The site on this polymorphic toxin type 50 domain-containing protein from Stenotrophomonas poses an awkward chemical problem. It is rich in glycine and small polar residues, with a few valines, prolines and aromatic rings among them, so a binder has to cover scattered nonpolar patches while accommodating the polar groups in between. The binder here is an 82-residue minibinder. Every structure and binding outcome below comes from computation, not experiment.

Target sequence: MFNSDVDPSELLAGVHSGKCPVVGNGSRGNPIVEFGRPISVDGTTGQAVTRGQIHYSKNGAHIVPDARK

Starting binder: SNEDEEPVEIFDVLQKELPGNPKKAEKIYEEMKKLSTEEQIELFKKLVKEIIGVDASKFEDEYLENMALLIYHVLKYIKENQ

The binder starts with two helices against the target. On helix 1, Val8 and Phe11 lie over the target segment from Val22 to Gly24, and Gln15 hydrogen-bonds to the backbone of target Val15. Helix 4 runs from a salt bridge between Glu62 and target Arg28, past target Pro31 and Tyr56, to Tyr77 resting on the target helix around His16. Each candidate is built on the incumbent, the best design so far, and compared with it.

Asparagine in place of Asp12, on helix 1, is predicted to be favorable for binding. The aspartate has no stable partner, whereas the asparagine hydrogen-bonds to the backbone of target Val22. An amide is nearly the same size as a carboxylate, but it can donate a hydrogen bond and costs less to remove from water, which probably explains the gain. This candidate becomes the incumbent.

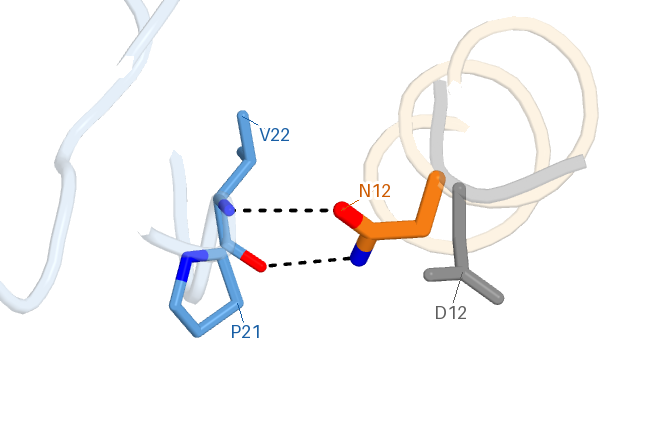
Asparagine in place of Asp12 beside target Pro21 and Val22, with the old side chain gray, the new one orange and the target residues blue. Dashes in these pictures mark polar contacts in a single prediction; some don't hold up in repeat predictions, and the text doesn't count them.

With alanine in place of Val8, lysine in place of Val13 and asparagine in place of Pro19, all on helix 1, predicted binding improves. Ala8 stays against target Val22 and Val23 but gives up Gly24, and position 13 has no lasting contact either way. Asn19 makes a hydrogen bond to the backbone of target Ser17 that proline does not, and Gln15 adds one to the backbone of target His16. These bonds are a plausible source of the gain, though no mutation is isolated. All three are carried forward.

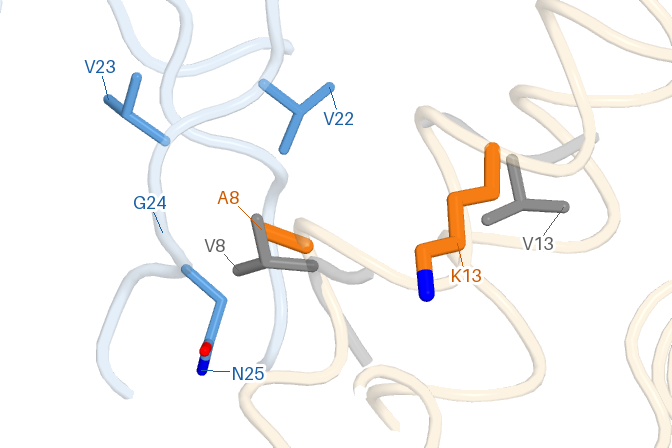
Alanine in place of Val8 and lysine in place of Val13, with target Val22, Val23, Gly24 and Asn25.

Against the incumbent, serine in place of Asp4 is expected to bind about equally well. Neither side chain holds on to the target from this early position in helix 1, so the charge seems to matter little here. The incumbent stands.

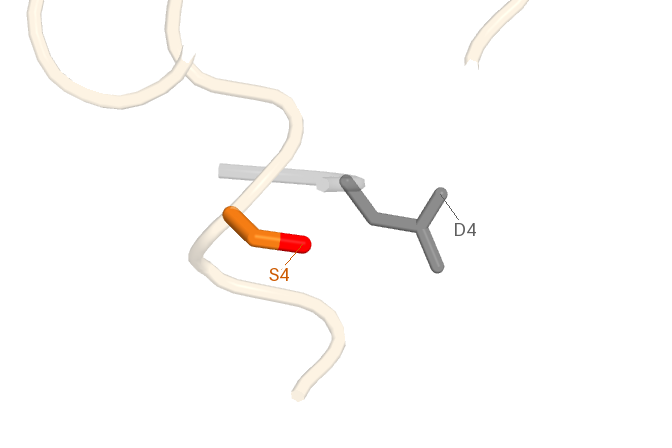
Serine in place of Asp4, with the old binder laid onto the new pose and no target residue near enough to draw.

For aspartate in place of Glu62, leucine in place of Met67 and isoleucine in place of Leu70, all on helix 4, the computed effect on binding is unfavorable. One methylene shorter, Asp62 only grazes target Arg28 and loses the salt bridge. Leu67 trades target Pro31 for Gly29, while Ile70 keeps target Pro31 and Tyr56. On helix 1, Gln15 loses its backbone hydrogen bonds and Asn19 switches its bond from target Ser17 to His16. Despite a new bond from His73 to the backbone of target Ser57, the polar losses probably dominate. The mutations are dropped.

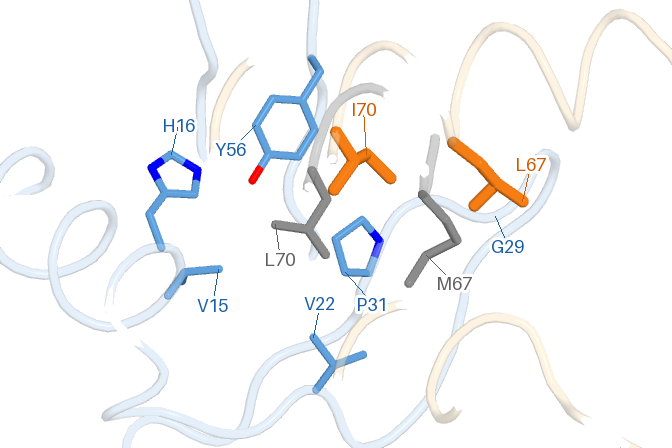
Isoleucine in place of Leu70 and leucine in place of Met67, with target Val15, His16, Val22, Gly29, Pro31 and Tyr56.

Under leucine in place of Pro7 and phenylalanine in place of Tyr77, the modelled affinity moves upward. Phe77 covers target Ala13, His16 and Ser17 just as the tyrosine does, and Leu7 merely brushes target Asn25. The clearer change is elsewhere, as Tyr63 and Asn66 gain hydrogen bonds to the backbone of target Gly26 and Gly29, respectively. Leucine restores a backbone NH to helix 1 and may help the binder settle. Both mutations join the incumbent.

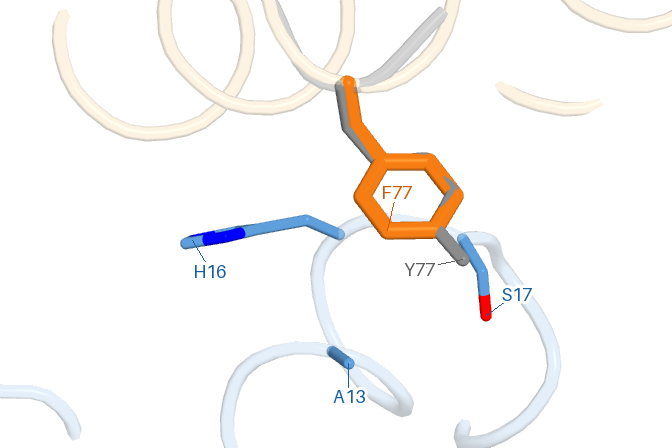
Phenylalanine in place of Tyr77, with target Ala13, His16 and Ser17.

Tryptophan in place of Phe11, methionine in place of Asn12 and histidine in place of Phe77 are together predicted to be strongly unfavorable. Trp11 and His77 keep their predecessors' partners, but Met12 abandons both target Pro21 and the hydrogen bond to target Val22. Ala8 also leaves Val22, and Asn66 loses its bond to target Gly29. Losing the amide at 12 is a natural suspect given its earlier benefit, although the bulkier indole could also displace helix 1. None is kept.

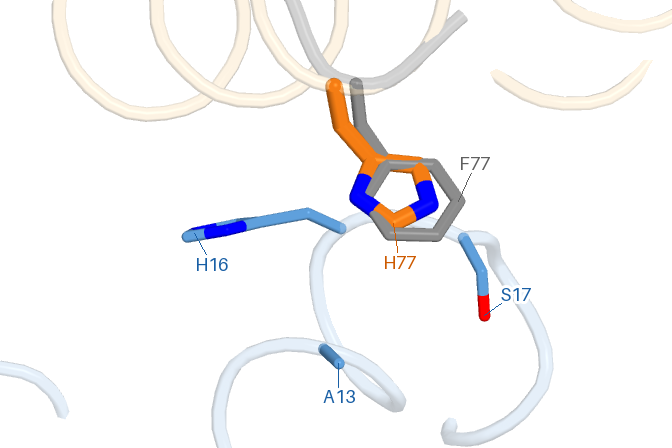
Histidine in place of Phe77, with target Ala13, His16 and Ser17.

With serine in place of Asp4, aspartate in place of Thr37 and leucine in place of Ile71, computed binding improves. Asp4 by now touches target Asn25, and the smaller serine lies against Gly24 as well. Asp37, on helix 3, just reaches target Lys58, perhaps adding some electrostatic attraction. Leu71 on helix 4 has no steady target partner, and Tyr63 loses its bond to target Gly26. Since serine alone was neutral in an earlier background, these modest changes leave the credit unclear. This is the new incumbent.

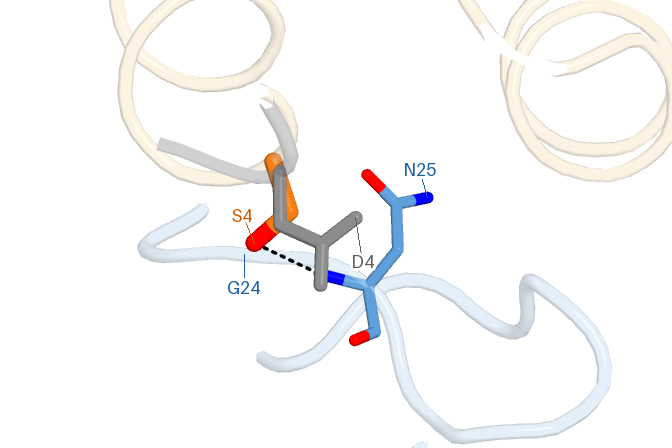
Serine in place of Asp4, with target Gly24 and Asn25.

Compared with that incumbent, aspartate in place of Ser4, arginine in place of Gln15 and phenylalanine in place of Met32 give weaker predicted binding. Asp4 only skims target Gly24 and Asn25. Arg15 keeps the bond to the backbone of target Val15 but exchanges His16 for Cys20, and position 32 on helix 2 stays clear of the target. A long, charged side chain may suit this backbone patch less well, but the contacts do not settle it. The incumbent is unchanged.

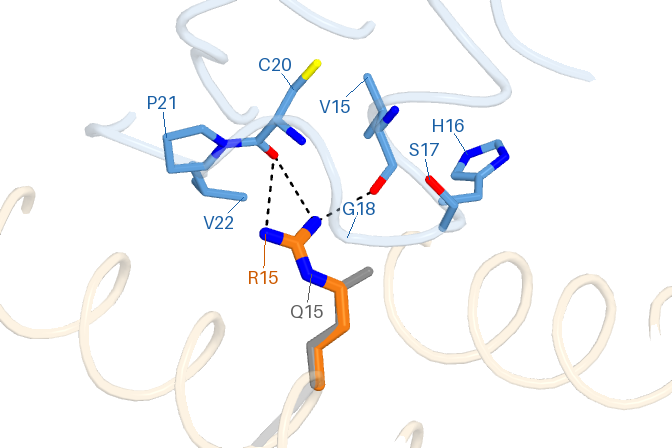
Arginine in place of Gln15, with target Val15, His16, Ser17, Gly18, Cys20, Pro21 and Val22.

For alanine in place of Leu70, the predicted effect on binding is essentially null. The methyl group still meets target Tyr56 but no longer reaches Pro31, so that part of the leucine's packing appears dispensable. Leu70 stays.

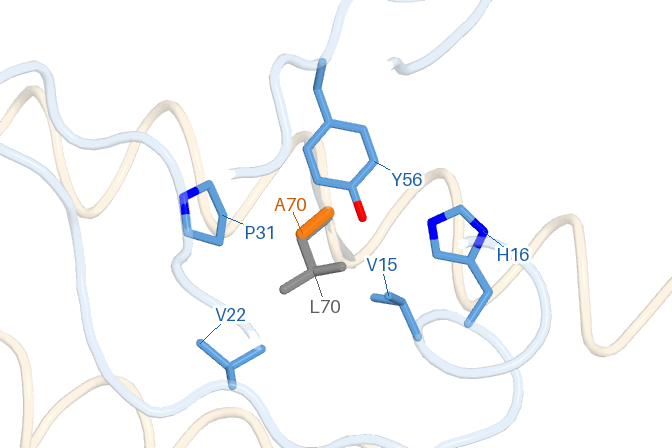
Alanine in place of Leu70, with target Val15, His16, Val22, Pro31 and Tyr56.

Under aspartate in place of Ser4, glycine in place of Asn66 and threonine in place of Phe77, the modelled affinity hardly moves. This is surprising, because Gly66 forfeits the backbone bonds to target Arg28 and Gly29, Thr77 retains only target His16, and Glu62 comes away from Arg28. In return, Asp4 hydrogen-bonds to the backbone of target Asn25, and Met67 meets target Val22. Either these compensate or the lost contacts matter less than they appear to. Nothing is carried forward.

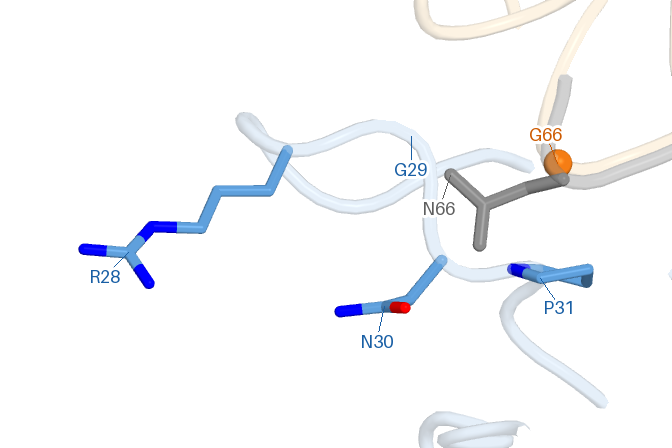
Glycine in place of Asn66, with target Arg28, Gly29, Asn30 and Pro31.

Glutamine in place of Glu5, threonine in place of Gln15 and isoleucine in place of Asp37 are predicted to be neutral as a set. Position 5 grazes target Val23 either way. The short Thr15 loses the bonds to target Val15 and His16, and Ile37 gives up the faint contact with target Lys58. Neither interaction looks essential, and the incumbent holds.

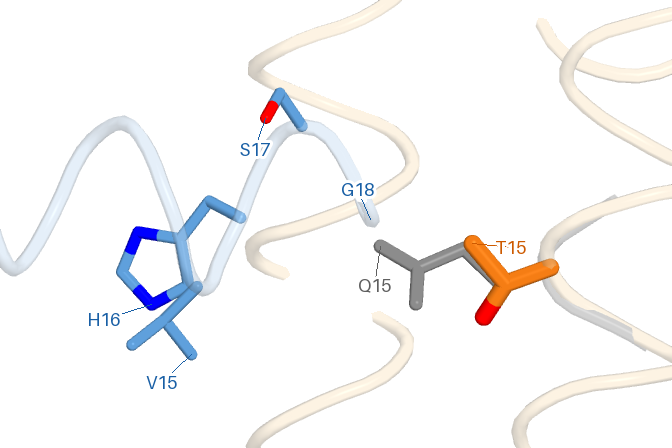
Threonine in place of Gln15, with target Val15, His16, Ser17 and Gly18.

With asparagine in place of both Gln15 and Asp37, predicted binding is largely unaffected. The shorter amide at 15 keeps its bond to target Val15 but loses His16, whose backbone Asn19 takes up at the expense of its bond to target Ser17. Asn37 hydrogen-bonds to target Lys58. The amides seem to redistribute their partners without net benefit, and neither mutation is kept.

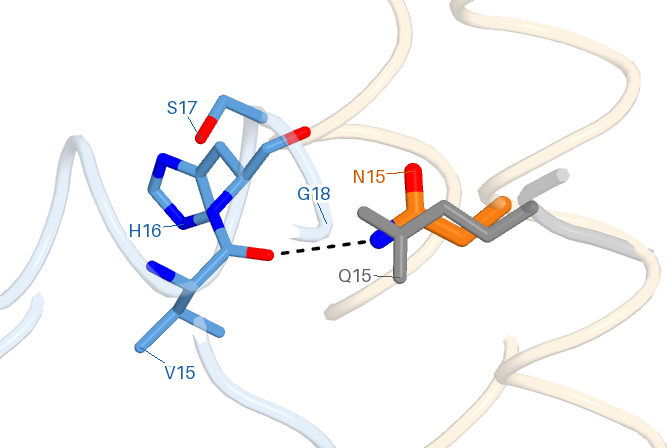
Asparagine in place of Gln15, with target Val15, His16, Ser17 and Gly18.

Relative to the incumbent, tyrosine in place of Asn66, proline in place of Leu69 and leucine in place of Phe77 are expected to bind worse. Tyr66 covers target Gly29 through Pro31 without the amide's hydrogen bonds, and Leu77 loses target Ala13. Ser4 and Glu62 also let go of the target. Pro69 still touches target Tyr56, but proline interrupts a helix's own hydrogen bonding. Because the candidate with Gly66 and Thr77 held level, distortion of helix 4 or crowding by tyrosine seems likelier than the missing bonds alone. All three are discarded.

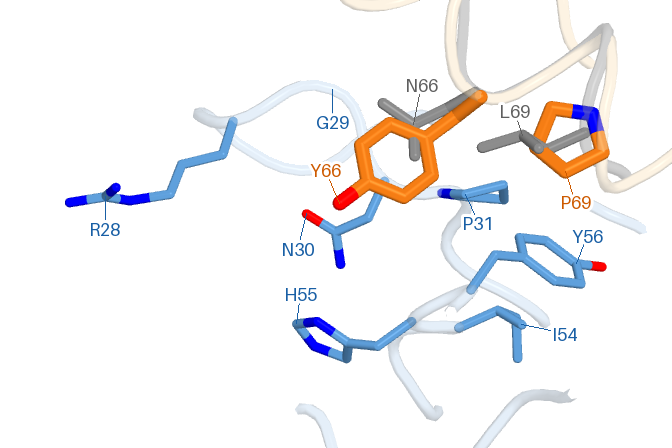
Tyrosine in place of Asn66 and proline in place of Leu69, with target Arg28, Gly29, Asn30, Pro31, Ile54, His55 and Tyr56.

For tyrosine in place of both Asn19 and Val74, the computed effect is unfavorable. Tyr19 loses the bond to target Ser17 and finds no replacement. Tyr74 lies on target Ser17 and Gly18, whereas valine sits on His16. Gln15 loses its backbone bonds and Asn12 leaves target Pro21, suggesting that the added bulk pushes helix 1 away. The incumbent remains.

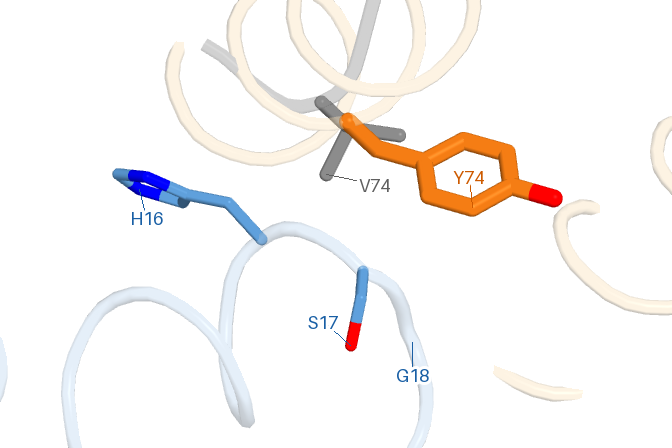
Tyrosine in place of Val74, with target His16, Ser17 and Gly18.

Under tryptophan in place of Ala8, aspartate in place of Asn66 and tyrosine in place of Phe77, predicted affinity moves sharply downward. Trp8 spreads over target Val22, Gly24, Asn25 and Pro31 and bonds to the Gly24 backbone, but Phe11 loses Val22. Asp66 bonds to the backbone of target Asn30 instead of Arg28 and Gly29, and Glu62 leaves Arg28. Tyr77 keeps the same partners. The indole may act as a wedge, and a carboxylate may be costly against a loop that was accepting bonds from an amide. These mutations are set aside.

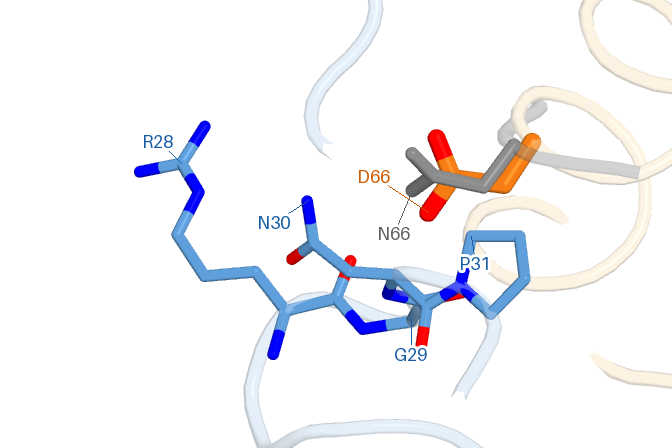
Aspartate in place of Asn66, with target Arg28, Gly29, Asn30 and Pro31.

Tyrosine in place of Phe77, on its own, is predicted to be neutral. Both rings cover target Ala13, His16 and Ser17, so the hydroxyl seems immaterial. That points to positions 8 and 66 for the preceding loss, and hints that Leu7 mattered more than Phe77 in their joint gain. Phe77 stays.

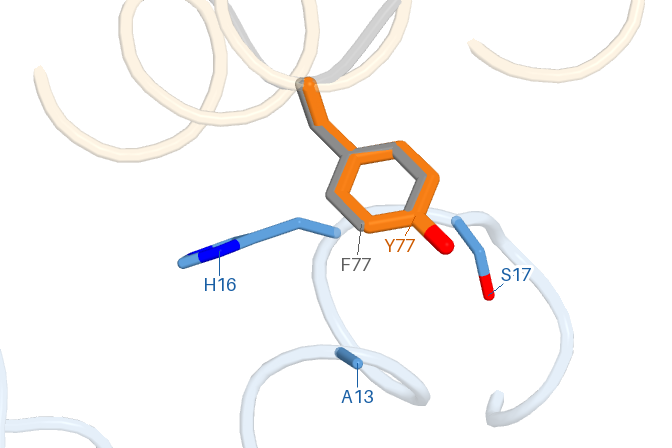
Tyrosine in place of Phe77, with target Ala13, His16 and Ser17.

The best design overall is the candidate that introduced Ser4, Asp37 and Leu71, on top of Leu7, Ala8, Asn12, Lys13, Asn19 and Phe77. It is predicted to bind far better than the start, with a confidently modelled interface.

Final binder: SNESEELAEIFNKLQKELNGNPKKAEKIYEEMKKLSDEEQIELFKKLVKEIIGVDASKFEDEYLENMALLLYHVLKFIKENQ

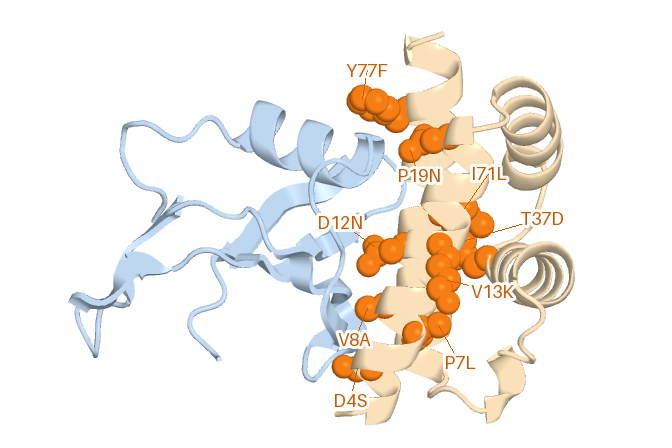
The final complex, with the target pale blue, the binder pale orange and the side chains that differ from the start as orange spheres.

What the predictions favor against this target is compact polar side chains that meet its backbone, supported by moderate nonpolar packing. On helix 1, the clearest preference is asparagine at 12, bonding to target Val22. The favored arrangement also has a small residue at 8 and phenylalanine at 11 over that valine, with amides at 15 and 19 along target Val15 to Ser17, though 15 tolerates shorter polar residues. On helix 4, Glu62, Tyr63 and Asn66 line the target's Asn25 to Pro31 stretch, Leu69, Leu70 and His73 gather around target Tyr56, and Val74 and Phe77 cover target His16. Position 70 can shrink to alanine, 77 takes phenylalanine or tyrosine, and even glycine at 66 passes in one combination.

The warnings all come from combined mutations, so they are less certain. The predictions discourage tryptophan at 8 or 11, methionine at 12, arginine at 15, tyrosine at 19, 66 or 74, aspartate at 62 or 66, and proline at 69. On this site, bulk that spreads over more of the target tends to come with lost contacts elsewhere.